Engineer: The target is a phosphoesterase from Lachnospiraceae, possibly just one domain: MKKILVLSDSHGEVDAMVQAVHLENPDMVIHLGDCMRDATRLKQQCPEIVLEQVPGNCDLSMDVCTRVLLVSGMPIMICHGHEYGVKMGLLGLRLKAEELGVKAVLFGHTHRVFYEDLNGIIYLNPGSIGSPPYEISPSYGILTVDGQNEKIRYDVKYLEDVVC

The starting design is a 68-residue minibinder: MLSPEDRQIARTAEEFIEWAARLLEEGRDIYSPEEIARLLARQAQWFLEAIARILRKREERRRRRGRQ

Co-folded model of the target and the binder:
């Protein structure tokens, strides 16, 4: 069973990500973009983590930069989402996910938490760890992959007030 | 009347139209005209590819039933 910490839209807030890593002690960290240099800084501060990342809209043009990761044999699609127009709806993600045969899709860009199981594929947006919407706490996602039973569970957590 | 595949195509087409309408209405404040055209073209391509897959699936089912 693999525990994945899912982070997105950090916008310079590296300390929040370091805290999330310490709180969750994950097997893997996935950073979904905005910005890739934040993920680099996280790796520098937490060199023991296994880190995967994709570029966001502040890192790249509108070119598609989708990756498929195999986690315990389970294919997981990751992207920032701007290149699929996710603010307008999830059609592009669903069509690509079905074409690729993935079991989960991790995306960001909207700064809004989203999680749904749509026809056996999990869609997760962890929200923004660095720049959440007004009056919303910074958030991150947790994906638990059980390759033996071919199951994925997901959760979203919000950072608490304890940290100043 | 309509096959399951035909219903899937119709539902996907409705979603494409809704997405495109939002892009044209809301996307003007986010994207340049060139970026809007690229997103629309890209999504249309994925939509057409999905339709082709669904139609091939329908054709395979017709062949199986014709054999029995």
């Amino acid at each position: 069973m693999k525990k994945i910490l899912v982070l997105s839209d950090s916008h310079g807030e590296v300390d929040a990500m370091v805290q999330a890593v310490h709180l969750e002690n994950p097997d893997m960290v996935i950073h979904l973009g905005d910005c890739m240099r934040d993920a680099t800084r996280l790796k520098q501060q937490c060199p023991e983590i296994v880190l995967e990342q994709v570029p966001g809209n502040c890192d790249l043009s509108m070119d598609v930069c989708t990756r498929v990761l195999l986690v315990s044999g389970m294919p997981i699609m990751i992207c920032h989402g701007h290149e699929y127009g996710v603010k307008m709806g999830l059609l592009g993600l669903r069509l690509k996910a079905e074409e690729l045969g993935v079991k989960a899709v991790l995306f960001g860009h909207t700064h809004r938490v989203f999680y749904e199981d749509l026809n056996g594929i999990i869609y997760l947006n962890p929200g923004s760890i660095g720049s959440p919407p007004y009056e919303i706490s910074p958030s991150y996602g947790i994906l638990t992959v059980d390759g033996q039973n071919e199951k994925i569970r997901y959760d979203v957590k919000y950072l608490e007030d304890v940290v100043c | 009347m309509l096959s399951p595949e035909d219903r899937q195509i119709a539902r996907t087409a409705e979603e494409f139209i809704e997405w495109a309408a939002r892009l044209l209405e809301e996307g003007r404040d986010i994207y340049s005209p060139e970026e809007i055209a690229r997103l629309l073209a890209r999504q249309a391509q994925w939509f057409l590819e999905a339709i082709a897959r669904i139609l091939r699936k329908r054709e395979e089912r017709r062949r199986r039933r014709g054999r029995q």

Where does it sit?

Analyst: Two binder helices cover the target's largely helical stretch from His82 to Glu99, plus a loop bearing Met62 and Val64. Every structure and every gain, loss or tie here is a computed estimate, not a measurement.

Engineer: Mutations go into the parent, the best design so far. The binder's Leu23, in helix 1, rests on the target's Met88. If I order Leu23Val, should it bind better or worse?

Analyst: Worse; predicted binding drops. Valine still reaches Met88, but is shorter and less suited to helices, which may explain it.

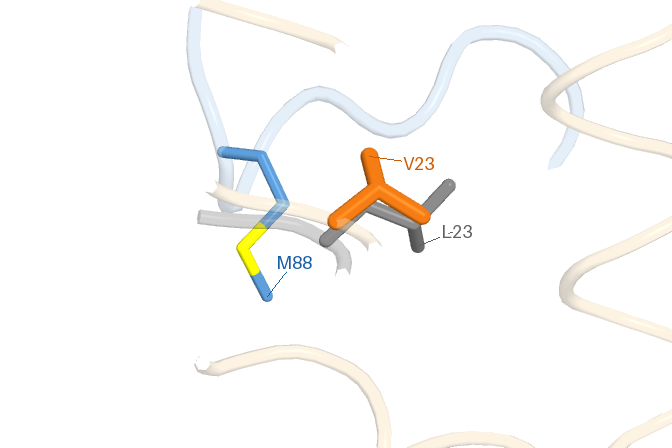
Leu23Val beside the target's Met88, with the old side chain gray, the new one orange and target residues blue. In every panel, a dashed line is a polar contact in that particular model; a bond that most other predictions lack is treated as absent in the text.

Engineer: In helix 2, Glu35 lies against the target's Met62, while Gln43 grazes its Tyr84, Leu91 and Gly92. What's the predicted effect of Glu35Asn with Gln43Met?

Analyst: Negative, strongly. The mutant has no reliable placement on the target, and neither mutation can be blamed separately.

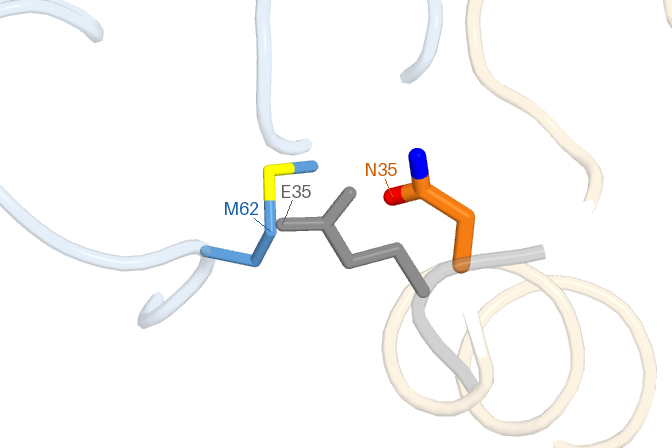
Glu35Asn near the target's Met62, with the mutant overlaid on the parent's pose.

Engineer: Ala50, in helix 2, contacts the target's Leu95. Would it bind better or worse after Ala50Val?

Analyst: Much worse, apparently: no convincing complex is predicted. A branched side chain probably cannot fit where the helices approach so closely.

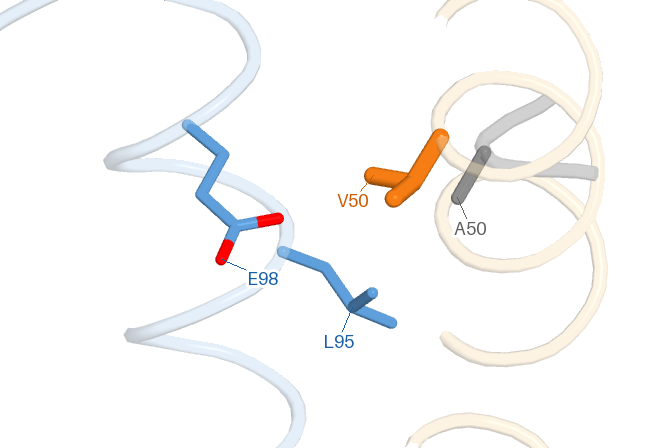
Ala50Val near the target's Leu95 and Glu98.

Engineer: Trp46, one turn earlier, covers the target's Val64, Tyr84, Gly92 and Lys96. Would Trp46Leu strengthen the grip?

Analyst: Yes, it strengthens predicted binding and becomes the parent. Leucine gives up Val64, keeps the others and adds Leu95, while the binder's Glu26 reaches the target's Met88. The smaller hydrophobic group may let the helix settle more snugly.

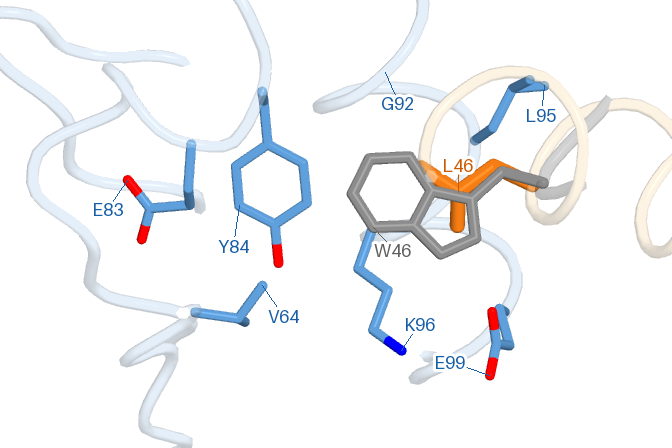
Trp46Leu among the target's Val64, Tyr84, Gly92, Leu95 and Lys96.

Engineer: Arg22, in helix 1, leans on the target's Met88 and hydrogen-bonds to its backbone. Your call on Arg22Ile: keep, cut or indifferent?

Analyst: Cut; modelled binding worsens. Isoleucine touches Met88 but cannot supply the hydrogen bond, the likely cost. Glu26 also loses Met88.

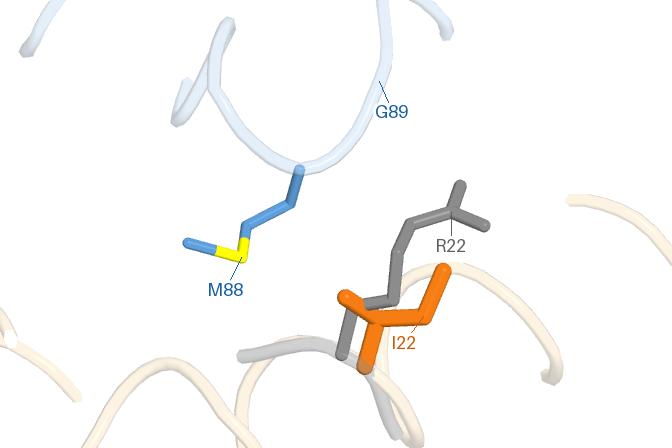
Arg22Ile beside the target's Met88 and Gly89.

Engineer: Gln43 still skims the target's Tyr84, Leu91 and Gly92, and Phe47 its Leu95. Should Gln43Tyr with Phe47Leu bind better or worse than the parent?

Analyst: Worse; predicted binding falls. Tyr43 packs against all three and hydrogen-bonds to the Tyr84 and Gly92 backbones, while Leu47 remains marginal. However, the binder's Trp19 loses its backbone bond to the target's Gly85. Tyrosine may disturb its neighbors, though the two mutations aren't separated.

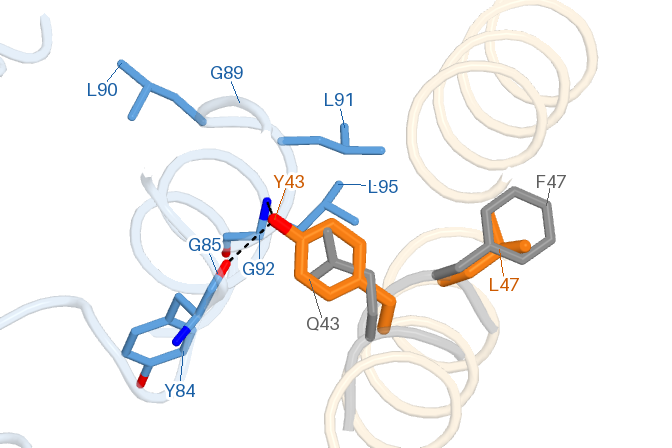
Gln43Tyr and Phe47Leu near the target's Tyr84, Leu91, Gly92 and Leu95.

Engineer: Glu15, in helix 1, touches the target's Leu91 and forms a salt bridge with its Arg94. What does Glu15Asp do to computed binding?

Analyst: Neutral, so the parent stays. Aspartate retains both interactions, suggesting a shorter acid suffices here.

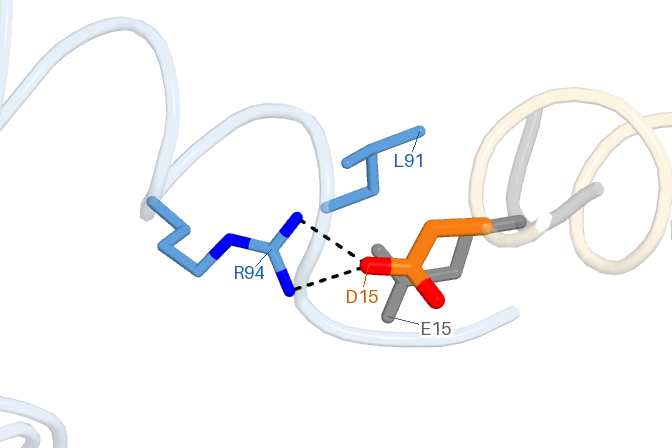
Glu15Asp beside the target's Leu91 and Arg94.

Engineer: Ile30, ending helix 1, just brushes the target's Lys87 and Met88. Better or worse after Ile30Leu?

Analyst: Neither; predicted binding is similar, and the parent stands. Leucine is equally peripheral, so probably little depends on its shape.

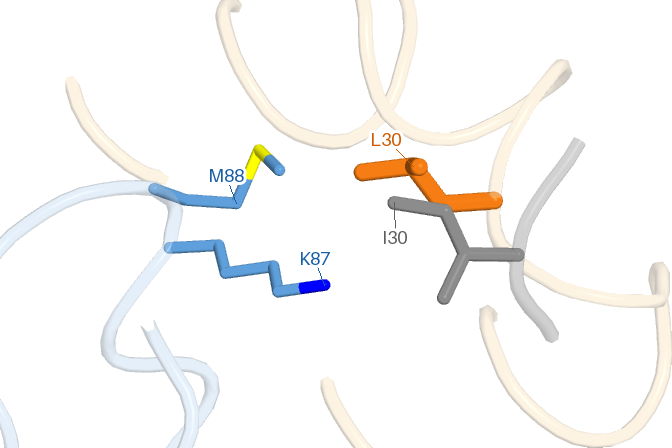
Ile30Leu near the target's Lys87 and Met88.

Engineer: Trp19, in helix 1, lies over the target's Met88 and Gly89 and bonds to Gly85's backbone. Arg38, in helix 2, hardly meets its Met62. Would Trp19Thr with Arg38Asp tighten the grip?

Analyst: No, the modelled grip weakens sharply. Thr19 only grazes Leu91, and Asp38 has no lasting contact. I suspect the missing ring, but the charge reversal could contribute.

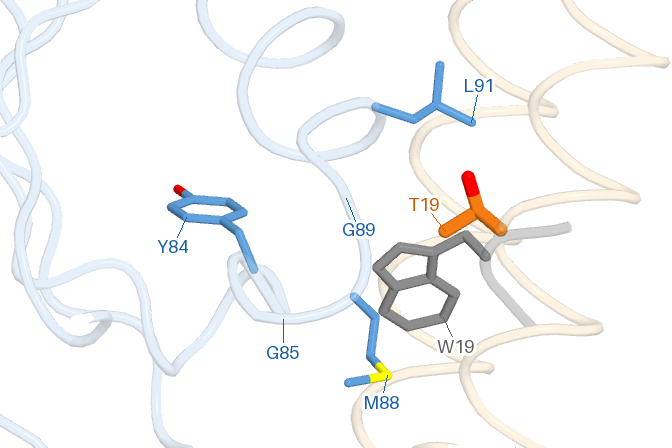
Trp19Thr near the target's Gly85, Met88, Gly89 and Leu91.

Engineer: Leu46 sits against the target's Tyr84, Gly92, Leu95 and Lys96, and Glu49 near its like-charged Glu99. Keep, cut or indifferent on Leu46Tyr with Glu49Phe?

Analyst: Cut; predicted binding is far worse. Tyr46 has the same neighbors, and Phe49 finds no steady partner. A ring at 46 may fit less well, as tryptophan seemed to, but either mutation could be responsible.

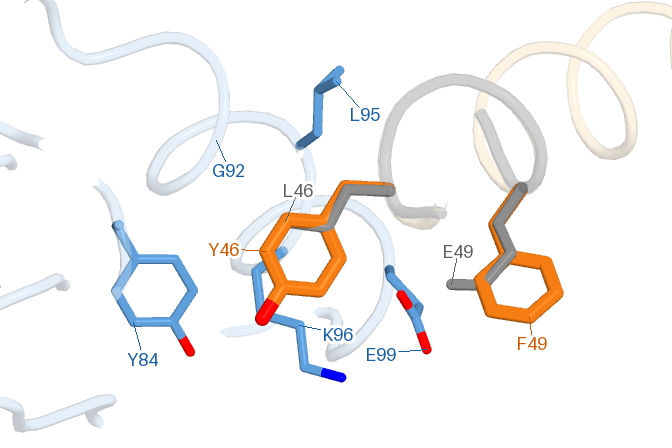
Leu46Tyr and Glu49Phe facing the target's Tyr84, Gly92, Leu95, Lys96 and Glu99.

Engineer: Trp19 has that Gly85 bond and its packing with Met88 and Gly89. If I order Trp19Phe, should I expect better or worse?

Analyst: Better; predicted binding improves, making this the parent. Phenylalanine forfeits the bond but packs against the target's Gly85, Met88, Gly89 and Leu91. The binder's Gln43 also bonds to Tyr84's backbone. Glycines leave a shallow surface that a compact ring plausibly fits well.

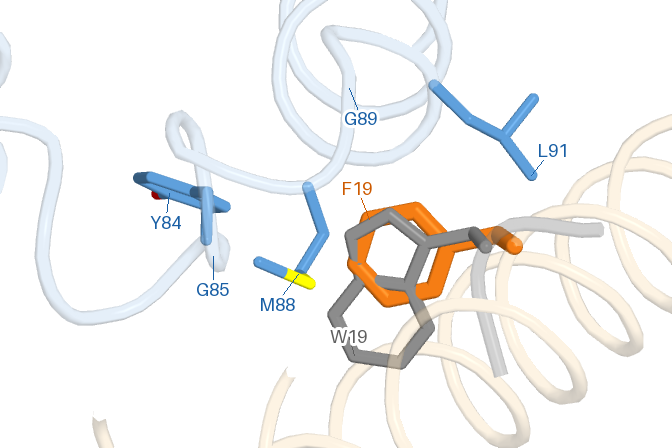
Trp19Phe over the target's Gly85, Met88, Gly89 and Leu91.

Engineer: Leu39, in helix 2, now contacts the target's Glu83 and Gly85. A verdict on the predicted effect of Leu39Ile?

Analyst: Negative. Isoleucine trades Glu83 for Met62, and the binder's Tyr31 loses Met88. Yet Arg42 gains a backbone bond to Glu83, so the contacts don't clearly explain the drop.

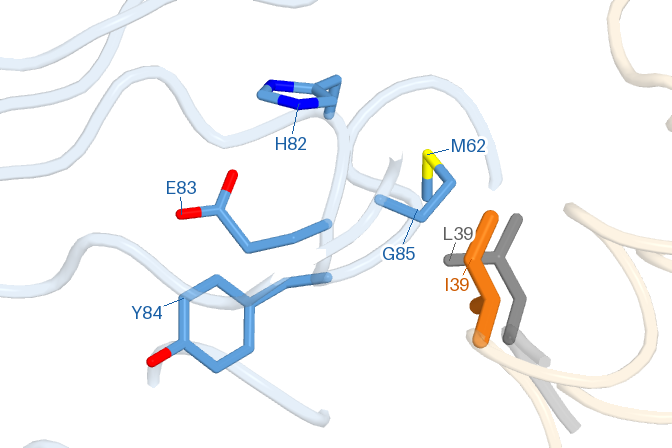
Leu39Ile near the target's Met62, Glu83 and Gly85.

Engineer: Gly27, in helix 1, scarcely touches the target's Met88. Arg53, in helix 2, rests on its Glu99 and bonds to Leu95's backbone. Better or worse after Gly27Ile with Arg53Ser?

Analyst: Far worse, apparently, with no dependable binding pose predicted. Serine lacks arginine's reach and charge, and isoleucine might crowd position 27; either could matter.

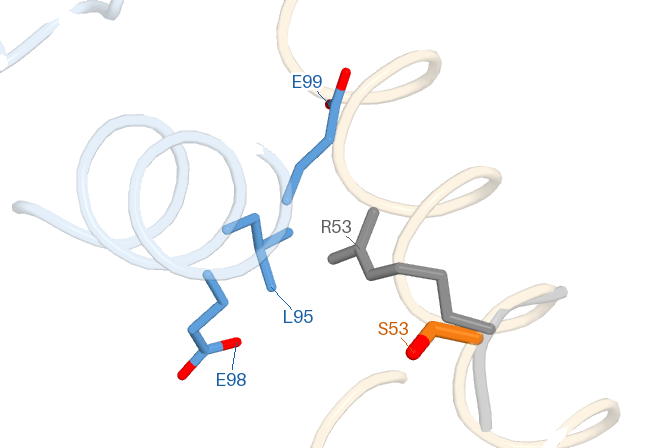
Arg53Ser near the target's Leu95, Glu98 and Glu99, with the mutant overlaid on the parent's pose.

Engineer: Glu15 still touches the target's Leu91 and pairs with Arg94. Would Glu15Asn strengthen the hold?

Analyst: No, it greatly weakens predicted binding. The salt bridge disappears and Leu91 is only brushed. Similarly sized aspartate was tolerated in the previous parent, so charge looks decisive.

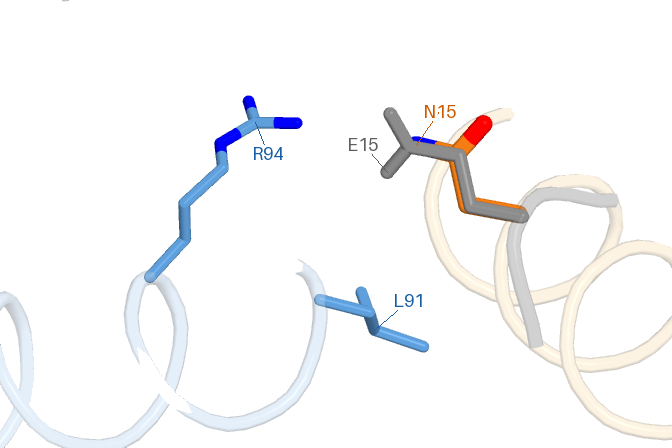
Glu15Asn beside the target's Leu91 and Arg94.

Engineer: Your call on Glu15Asp with Arg53His? That alters the partner of the target's Leu91 and Arg94, and that of its Leu95 and Glu99.

Analyst: Cut; computed binding worsens greatly. His53 makes no stable contact, and Asp15 keeps Leu91 but loses the salt bridge. Aspartate alone was neutral, which points toward histidine, although that was in another parent.

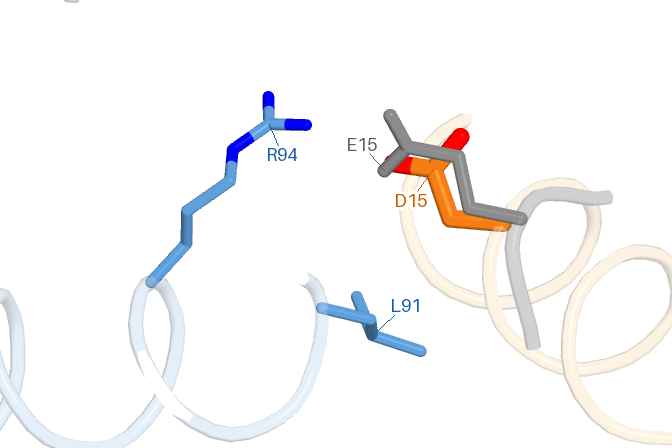
Glu15Asp next to the target's Leu91 and Arg94.

Engineer: Gln43 now bonds to the backbones of the target's Tyr84 and Gly92, and Glu49 still faces its Glu99. Should I expect better or worse from ordering Gln43Asn with Glu49Arg?

Analyst: Better; predicted binding rises, and both mutations join the parent. Asn43 preserves those backbone bonds, while Arg49 forms a salt bridge with Glu99 despite the target's positive Lys96 nearby. Turning repulsion into attraction is a plausible reason, but neither mutation is tested alone.

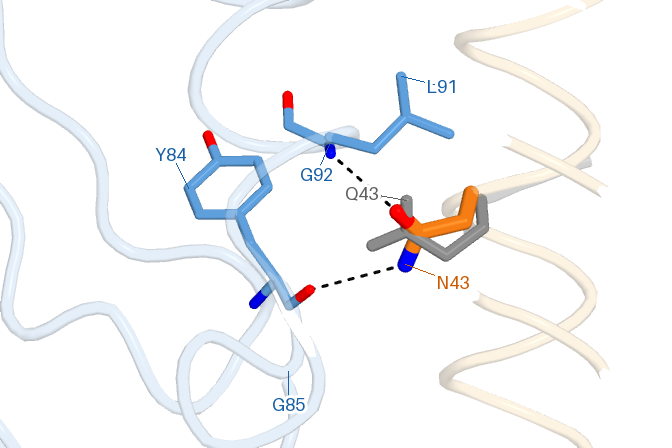
Gln43Asn among the target's Tyr84, Gly85, Leu91 and Gly92.

Engineer: Leu39 now touches the target's Glu83, Tyr84 and Gly85. The predicted effect of Leu39Ile in this parent?

Analyst: Neutral, so leucine stays. Isoleucine keeps only Gly85, while the binder's Arg42 gains Tyr84 but loses Val64 and its Glu83 bond. The contacts don't explain the tie; this mutation's cost seems to depend on its surroundings.

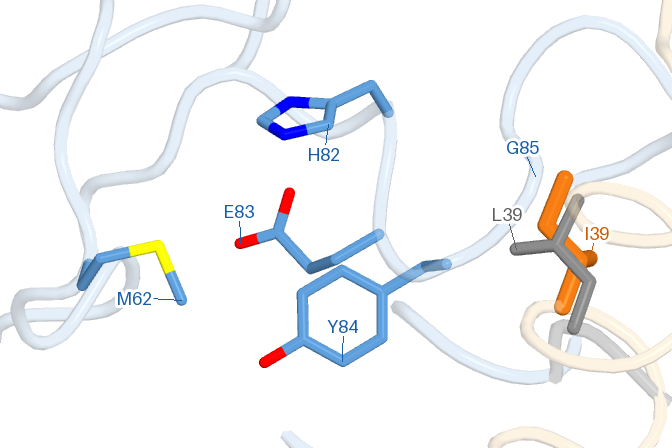
Leu39Ile beside the target's Glu83, Tyr84 and Gly85.

Engineer: Arg22 still packs against the target's Met88 and bonds to its backbone, and Gly27 grazes it. Better or worse after Arg22Trp with Gly27Tyr?

Analyst: Much worse, by prediction. Both rings contact Met88, but the hydrogen bond goes, as with isoleucine at 22. The binder's Phe19 also loses Gly89, and Glu26 loses Met88. The lost bond, crowding or both may be responsible.

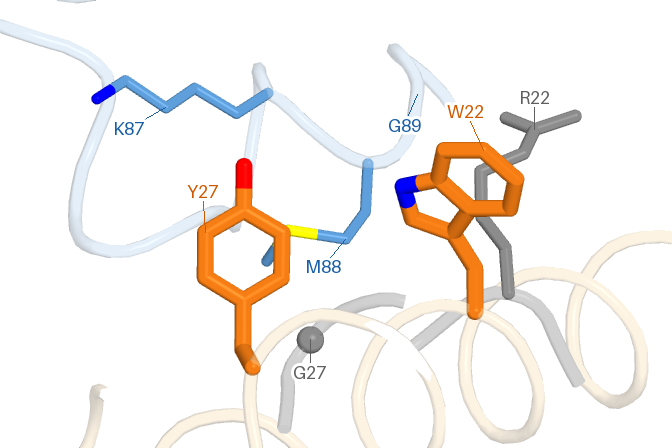
Arg22Trp and Gly27Tyr around the target's Lys87, Met88 and Gly89.

Engineer: Which design is best overall?

Analyst: The one carrying Trp19Phe, Gln43Asn, Trp46Leu and Glu49Arg. It has a confidently modelled interface and is predicted to bind far better than the start: MLSPEDRQIARTAEEFIEFAARLLEEGRDIYSPEEIARLLARNAQLFLRAIARILRKREERRRRRGRQ

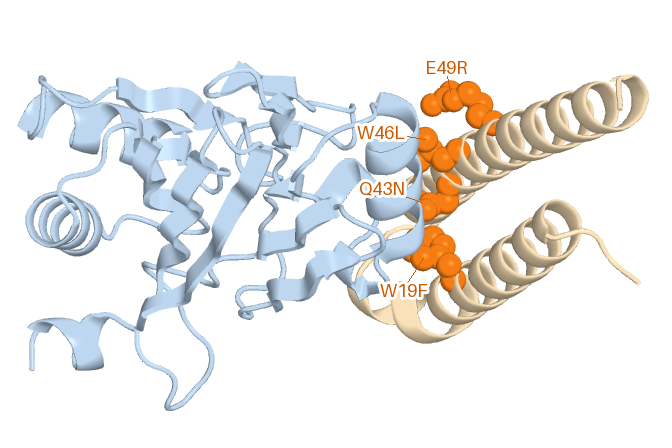
The final complex, with the target pale blue, the binder pale orange and side chains differing from the start as orange spheres.

Engineer: What does this target want from a binder?

Analyst: The predictions favor well-fitted hydrophobic side chains at the center. That means binder Phe19 over the target's Gly85, Met88 and Gly89, Leu23 on Met88, Leu39 by Glu83 to Gly85, Leu46 between Tyr84 and Leu95, and little Ala50 against Leu95.

Around these, they favor an acid at binder position 15 for the target's Arg94, Arg22 for Met88's backbone, and a small amide at 43 for the Tyr84 and Gly92 backbones. Arginines at 49 and 53 suit the target's Glu99. The evidence for 43, 49 and 53 comes only from paired mutations.

They argue against removing the charge at 15, losing the hydrogen bond at 22, or putting valine at 23 or 50. More tentatively, they disfavor a small residue at 19, a ring at 46 and bulk at 27. Extra contacts alone don't guarantee better predicted binding.